Engineer: How does a small helical binder cover exposed greasy side chains on strands while also satisfying the charges and backbone groups around them? That is the problem at this site on a DUF6908 domain-containing protein from Bacteroidota.

The target is: MKALNQFSTKIFCELLDRMQGKQHLKIINEPFMPLTIERIGNIYWENGQLVSLCHYYQQNGDLMQDPEMCFVFVDQREKDKTAYEKVMIVPYLYQQANLGIYQESMLFKNDVVVHCDTDLQAEQTNFANQWLQNIVEQGFLKNGQIQPS

The starting minibinder is: RRKTREVDLDEDDLIEQLAAILFFFFVYLSGNNGDSNTITLLERAKDYAKKVLAFIREEEERRR

Predicted complex (target, then binder):
Amino acid sequence: MKALNQFSTKIFCELLDRMQGKQHLKIINEPFMPLTIERIGNIYWENGQLVSLCHYYQQNGDLMQDPEMCFVFVDQREKDKTAYEKVMIVPYLYQQANLGIYQESMLFKNDVVVHCDTDLQAEQTNFANQWLQNIVEQGFLKNGQIQPS
Amino acid sequence: RRKTREVDLDEDDLIEQLAAILFFFFVYLSGNNGDSNTITLLERAKDYAKKVLAFIREEEERRR
């Protein structure tokens, strides 16, 4: 299993901070597809949260993921909010609707992770690290407009 | 959207998989916060995995 690198962890936390305690955030940054971040659940261990990060477009009125990834997020920071080494972010799902791709690297039972395909999970981490770098380079944090919720 | 798929494993295999996952969580978070004995962390993860499995089994019995 492999967690996001420190740069990706910082960026992910900055996106979560922009949610300001809400469950959903949408960032518009033309000409790129909108980016959404959503809290989608919890896991049993360490008050872990499940978080979705998704680019999507509309096709005939349907929202199409391109891609969506889901993450286990565990935050053990206390006083020092810059202590990103105390944050663990691990992707567990990749989905891309236009290609018919749906890949789970973790299986759950009663909100507990009970299985991990470690090779697939590590590939998902490698992709997520590059995706978060692209999100920054495309200006989502600098120029993106938050849609009112 | 999170989706989950059940895997039908025997109890010993499930304990080993839970222990491996919990060991990763313990090492990652503990290793970043200080010194840790890897053998001790693995044994703690195995013990915790047995407790988690017992919890899951009890919840399944209550839901039948």

Analyst: It has an N-terminal loop and two helices to work with. All structures and binding effects here are computed from modelled interfaces, not measured.

Engineer: Take Leu18→Val/Phe25→Tyr/Leu29→Lys in the binder's first helix. Leu18 touches target Val114, Phe25 target Met1, Trp45 and Met88, and Leu29 target Trp45, Gln76 and Met88. Good idea or bad idea for binding?

Analyst: Bad idea; predicted binding drops, and no reliable pose emerges. Putting a hydroxyl and a charge against greasy residues may be costly, but the changes can't be separated.

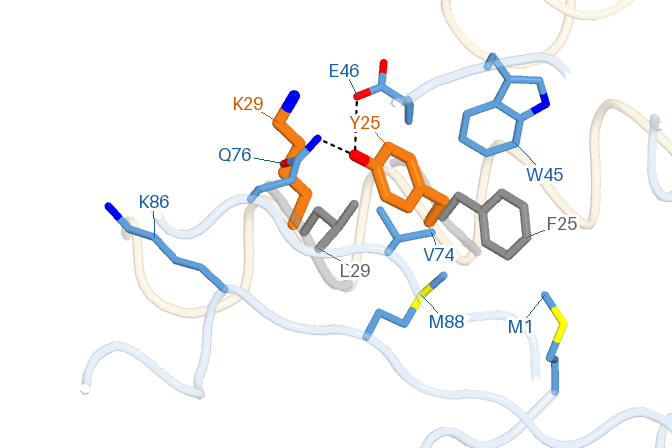
Phe25→Tyr/Leu29→Lys near target Met1, Trp45 and Met88, with old side chains gray, new ones orange and target residues blue. Dashes in these pictures mark polar contacts in a single prediction; some don't hold up in repeat predictions, and the text doesn't count them.

Engineer: Is Arg1→Gln/Leu29→Ile/Asn32→Val neutral? Besides Leu29's contacts, Arg1 grazes target Ile40 and Glu68, and Asn32 grazes target Glu85.

Analyst: No, it's predicted to be detrimental, with an uncertain placement. Isoleucine and valine branch close to the backbone, which may suit this helix poorly.

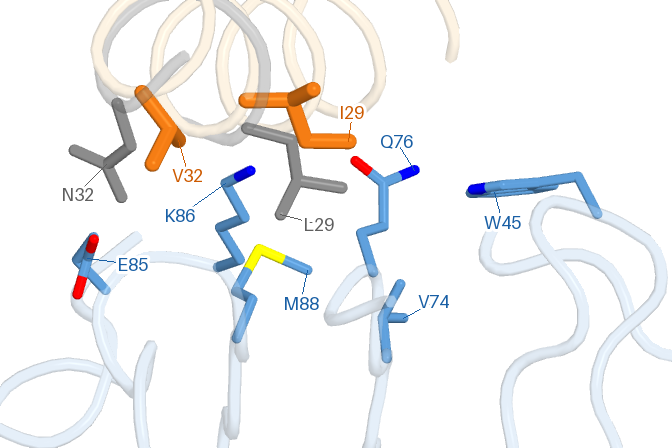
Leu29→Ile/Asn32→Val beside target Trp45, Gln76, Glu85 and Met88.

Engineer: Binder Arg2 forms a salt bridge with target Asp111. How does Arg2→Asn affect the thermodynamic favourability of binding?

Analyst: It is essentially unaffected in the prediction. Asn2 finds no lasting partner, while binder Leu9 picks up target Val114 and binder Val52 target Tyr44. The bridge seems dispensable here, or those contacts compensate. We keep the starting sequence.

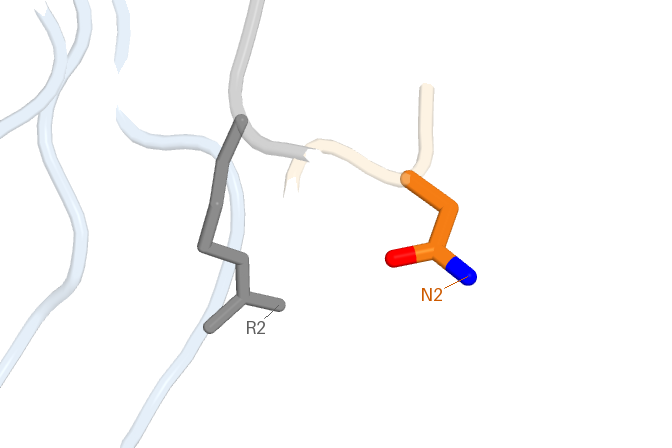
Arg2→Asn, with the old binder laid onto the new pose and no target residue close enough to draw.

Engineer: Binder Phe26 rests against target Trp45. Phe26→His: good idea or bad?

Analyst: Bad; binding is expected to weaken, and the model can't settle on a pose. Histidine is smaller and more polar, so probably a poorer cover for the tryptophan.

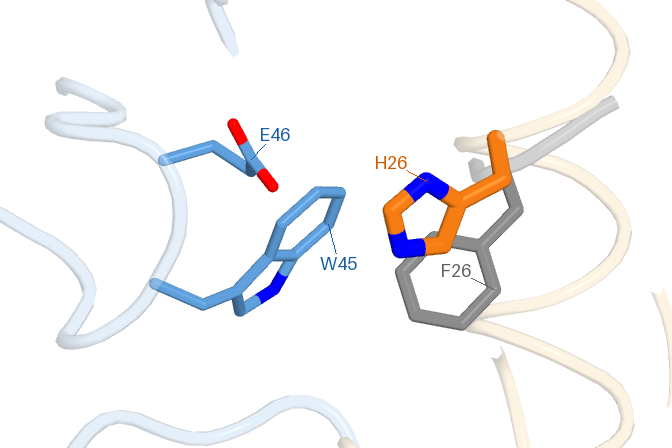
Phe26→His beside target Trp45 and Glu46.

Engineer: Is Arg2→Lys/Phe25→Ala/Glu60→Asp neutral? Arg2 pairs with target Asp111, Glu60 with target Lys109, and Phe25 lies on target Met1, Trp45 and Met88.

Analyst: No, it's computed to be detrimental. The charges are preserved while a ring is removed, but without a trustworthy pose I can't assign the loss.

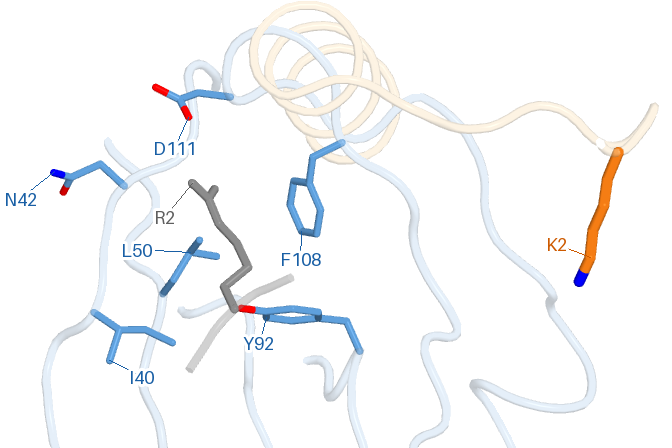
Arg2→Lys laid onto the earlier design's pose, near target Leu50, Tyr92 and Asp111.

Engineer: What does Leu18→Tyr alone, against target Val114, do to the favourability of binding?

Analyst: Predicted favourability goes down, and the docking is unclear. The earlier mutant with valine here also lost ground, so leucine's size and shape may be what fits.

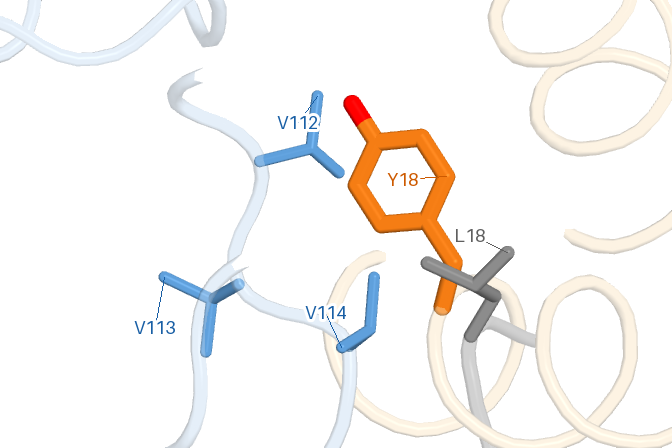
Leu18→Tyr beside target Val112, Val113 and Val114.

Engineer: Back to binder Leu29, on target Trp45, Gln76 and Met88. Is Leu29→Phe a good idea?

Analyst: Good idea; predicted affinity rises. The ring keeps those partners and reaches target Val74, Lys86 and Val87. Binder Tyr28 also settles against Val87 and hydrogen-bonds to its backbone. A broad, flat side chain appears to fill this patch better. This becomes the working design.

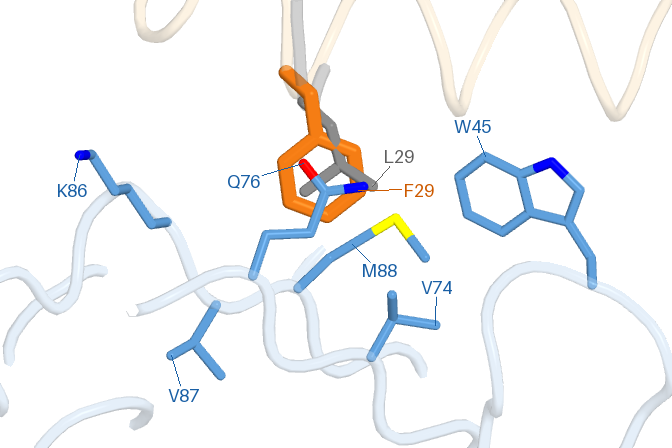
Leu29→Phe among target Trp45, Val74, Gln76, Lys86, Val87 and Met88.

Engineer: Is Lys3→Tyr/Tyr48→Glu neutral? Lys3, in the loop, touches target Ile40 and Cys70, pairs with target Glu68, and bonds through its backbone to target Tyr92. Tyr48, in the second helix, meets target Trp45.

Analyst: No, it's predicted to be beneficial, and both changes stay. Tyr3 keeps those partners, trades the salt bridge for a hydrogen bond, and adds target Leu93. Glu48 only brushes Trp45, and binder Val7 gains a backbone bond to target Lys109. Tyrosine plausibly suits a greasy patch with an acidic edge, though its share isn't isolated.

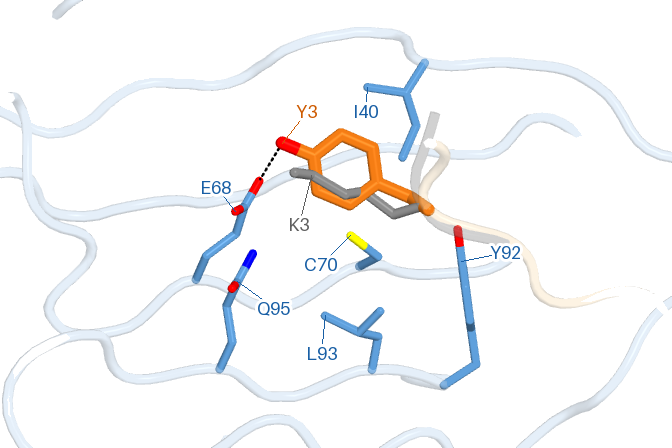
Lys3→Tyr among target Ile40, Glu68, Cys70, Tyr92 and Leu93.

Engineer: Binder Phe24 covers target Met1, Lys2 and Met88, and Asn32 now hydrogen-bonds to the backbone of target Glu85. How does favourability respond to Phe24→Met/Asn32→His?

Analyst: It goes down sharply in the prediction. Met24 retains only Met1, and His32 has no stable partner. Hydrogen bonds from binder Val7 to target Lys109 and binder Gln17 to target His115 also vanish. Both changes probably loosen this end of the helix.

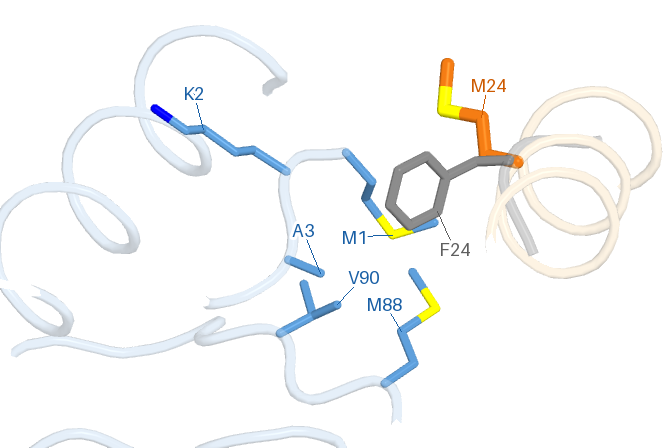
Phe24→Met near target Met1, Lys2, Ala3, Met88 and Val90.

Engineer: Asp10→Pro/Asp12→Glu/Phe25→Ala: good idea or bad? Neither aspartate holds the target, while Phe25 still contacts target Met1, Trp45 and Met88.

Analyst: Good; modelled affinity rises, and the working design takes all three. Pro10 and Glu12 stay off the target. Ala25 keeps Trp45 and Met88, and binder Ile21 now reaches Trp45. Binder Leu22 leaves Trp45, and those same Val7 and Gln17 bonds go, so they seem inessential.

Alanine here was part of an unfavourable mutant earlier. Perhaps Phe29 now supplies the needed bulk, or proline steadies the start of the helix; the contacts don't decide it.

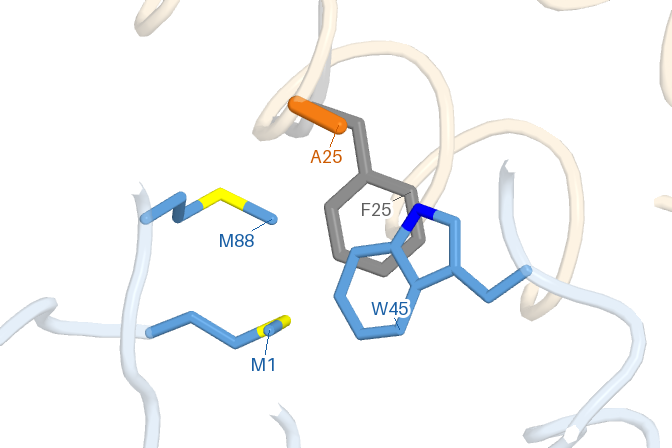
Phe25→Ala beside target Met1, Trp45 and Met88.

Engineer: Is Arg2→Lys/Leu22→Ala/Glu60→Asp neutral? Arg2 now touches target Leu50, bonds through its backbone to target Tyr92 and pairs with target Asp111. Leu22 has no regular partner, and Glu60 pairs with target Lys109.

Analyst: No, the prediction is beneficial, so these are carried forward. Lys2 keeps arginine's contacts and adds target Gly41, while Ala22 stays free. Asp60 keeps its bridge and hydrogen-bonds to target Asn110. Binder Ile56 and Arg63 also engage Asn110, and Arg63 pairs with Asp111, though binder Ile21 loses target His115.

The shorter acid may draw the second helix toward that target loop. Lys2 and Asp60 also appeared in that earlier unfavourable mutant, so context evidently matters.

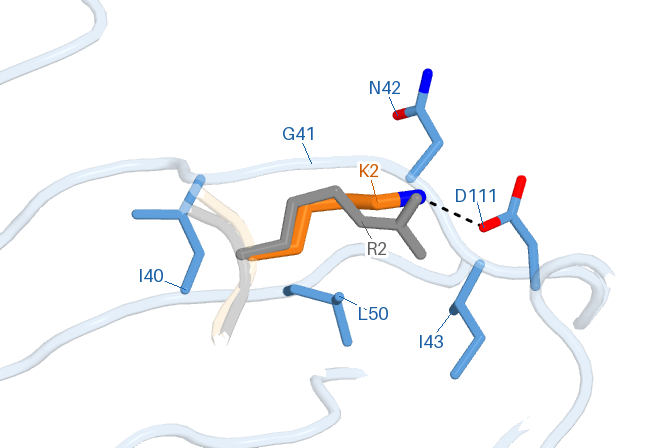
Arg2→Lys near target Gly41, Leu50 and Asp111.

Engineer: How does Tyr3→Leu/Glu6→Ser/Val7→Leu in the loop affect favourability? Tyr3 sits on target Glu68, Cys70 and Leu93. Glu6 lies along target Phe108 and Lys109 and bonds to the backbone of target Asn110, near the like-charged Asp111. Val7 touches target Leu107 and pairs backbones with Phe108.

Analyst: Computed favourability falls steeply, leaving no dependable pose. The loop runs along a target strand, and losing a ring, a long polar side chain and a strand-favouring valine together may unseat it.

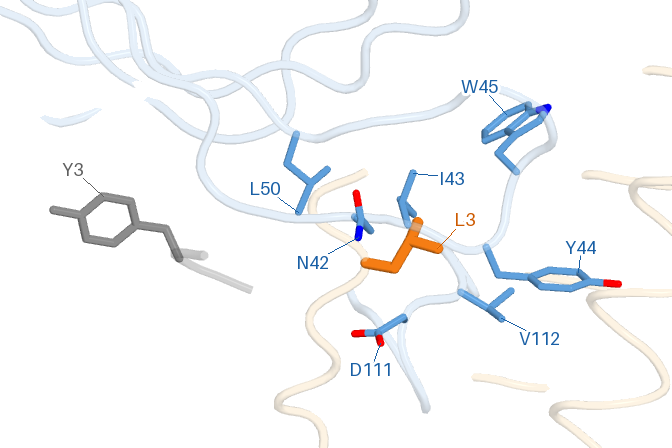
Tyr3→Leu laid onto the earlier design's pose, with target Tyr44, Trp45, Leu50 and Asp111.

Engineer: Good idea or bad: Glu6→Leu/Ile21→Gln/Ile56→Val? Glu6 is as before. Ile21 contacts target Met1, Trp45, Val113 and Val114, and Ile56 target Lys109, Asn110 and Val112.

Analyst: Bad; predicted binding drops a long way, and the pose shifts. Leu6 only skims the target. Gln21 hydrogen-bonds to Trp45 and Val113 but loses Met1 and Val114, and Val56 touches only target Tyr44 and Val112. Despite new greasy contacts elsewhere, binder Lys2 leaves target Gly41, Leu50 and Tyr92. The new hydrogen bonds apparently can't repay the lost fit.

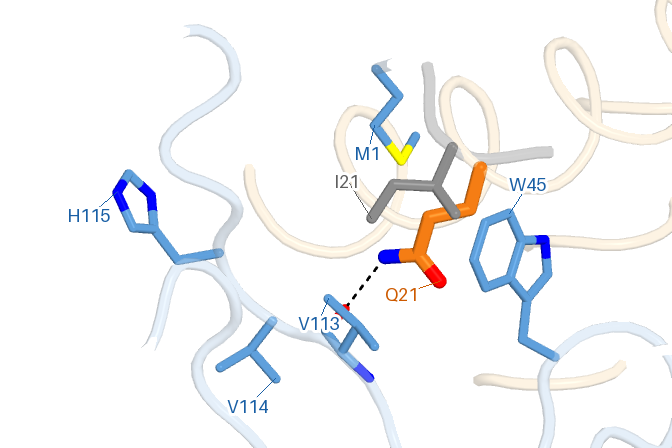
Ile21→Gln among target Met1, Trp45, Val113, Val114 and His115.

Engineer: Is Arg5→Gln/Leu9→His neutral? Arg5 pairs with target Glu104, lies on target Leu107 and shares a backbone bond with target Phe108. Leu9 just brushes target Val114 and His115.

Analyst: No, it's predicted to be strongly detrimental, with no convincing placement. Glutamine can't form the salt bridge, a plausible cause, although histidine may contribute.

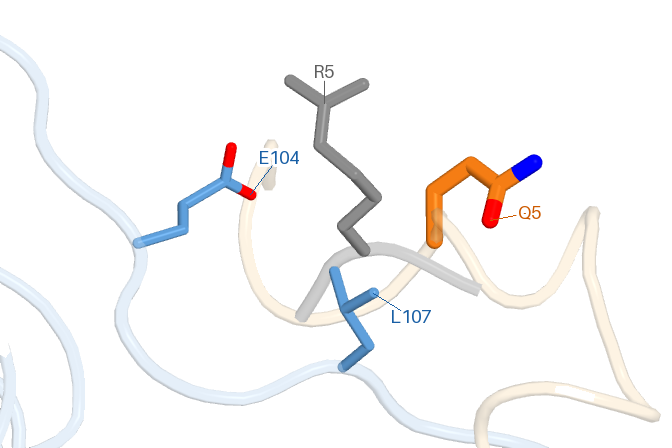
Arg5→Gln laid onto the earlier design's pose, beside target Glu104 and Leu107.

Engineer: What about favourability with Glu6→Leu/Phe24→Leu/Phe55→Leu? Glu6 follows target Phe108 through Asn110, Phe24 covers target Met1, Lys2, Ala3 and Met88, and Phe55 meets target Tyr44 and Val112.

Analyst: It is expected to go down greatly, and the pose is unresolved. Two rings and a hydrogen-bonding side chain go at once. Removing the charge near target Asp111 evidently isn't enough to compensate.

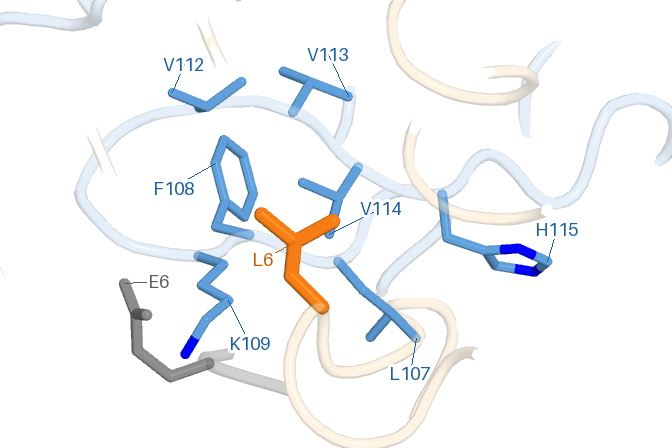
Glu6→Leu laid onto the earlier design's pose, near target Leu107, Phe108 and Lys109.

Engineer: Tyr3→Trp/Tyr28→Trp: good idea or bad? Tyr3 still sits on target Glu68, Cys70 and Leu93. Tyr28 touches target Ala3, Val87 and Met88, hydrogen-bonding to target Gln6 and Val87's backbone.

Analyst: Bad; modelled binding drops heavily. Trp3 leaves its patch for target Asn110, Trp28 keeps only Ala3, and binder Lys2 again loses target Gly41, Leu50 and Tyr92. Tryptophan is bulkier and lacks the hydroxyl, either of which could spoil the fit.

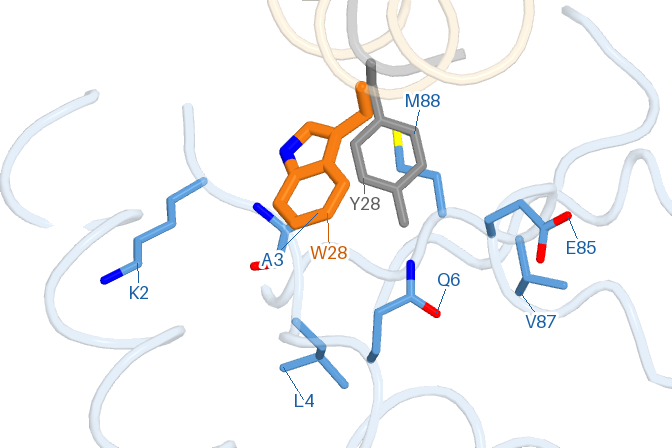
Tyr28→Trp near target Ala3, Gln6, Val87 and Met88.

Engineer: Is Phe24→Leu/Phe29→Leu neutral? Phe24 covers target Met1 through Ala3 and Met88, and Phe29 target Val74, Gln76, Lys86 and Met88.

Analyst: No, it's predicted to be severely detrimental, and no pose is credible. Leucine probably covers too little around Met88, consistent with the earlier gain from Leu29→Phe alone.

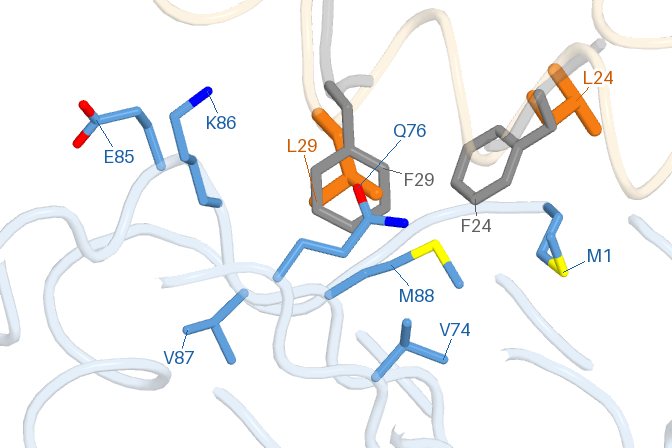
Phe24→Leu/Phe29→Leu near target Met1, Val74, Gln76, Lys86 and Met88.

Engineer: Which design comes out best overall?

Analyst: The working design, carrying Arg2→Lys/Lys3→Tyr/Asp10→Pro/Asp12→Glu/Leu22→Ala/Phe25→Ala/Leu29→Phe/Tyr48→Glu/Glu60→Asp. It is predicted to bind far better than the start, through a confidently modelled interface.

Its sequence is: RKYTREVDLPEEDLIEQLAAIAFFAFVYFSGNNGDSNTITLLERAKDEAKKVLAFIREEDERRR

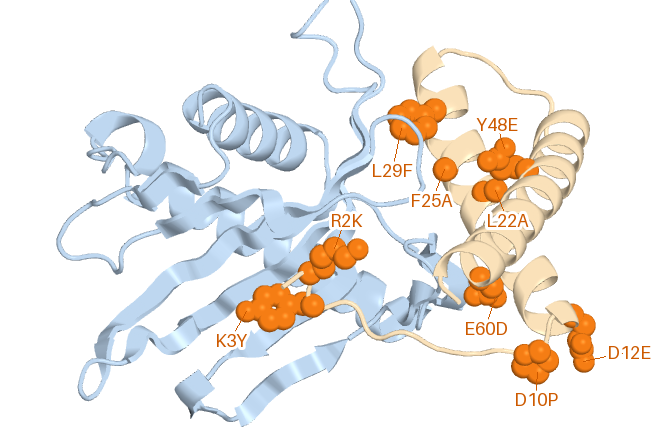
The final complex, target pale blue and binder pale orange, with side chains that differ from the start as orange spheres.

Engineer: So what does this target want from a binder?

Analyst: On the first helix, the predictions favor aromatics around target Met88: Phe24, Tyr28 with its hydrogen bonds, and Phe29, the only gain traced to a single change. They also favor Leu18 and Ile21 against target Val114, and Phe26 over histidine. Positions 22 and 25 can be small in this setting.

In the binder's loop, they favor Tyr3 by target Cys70 and Leu93, a positive Arg5 at target Glu104, and Glu6 and Val7 along the strand bearing target Phe108. On the second helix, they favor greasy Phe55 and Ile56 over target Val112, with Asp60 and Arg63 meeting the opposite charges of target Lys109 and Asp111.

Most of that rests on grouped changes. With that caution, the predictions argue against trading the rings at binder positions 24 and 29 for aliphatic side chains, enlarging the contacting tyrosines to tryptophan, or putting polar groups on the greasy centre of the first helix.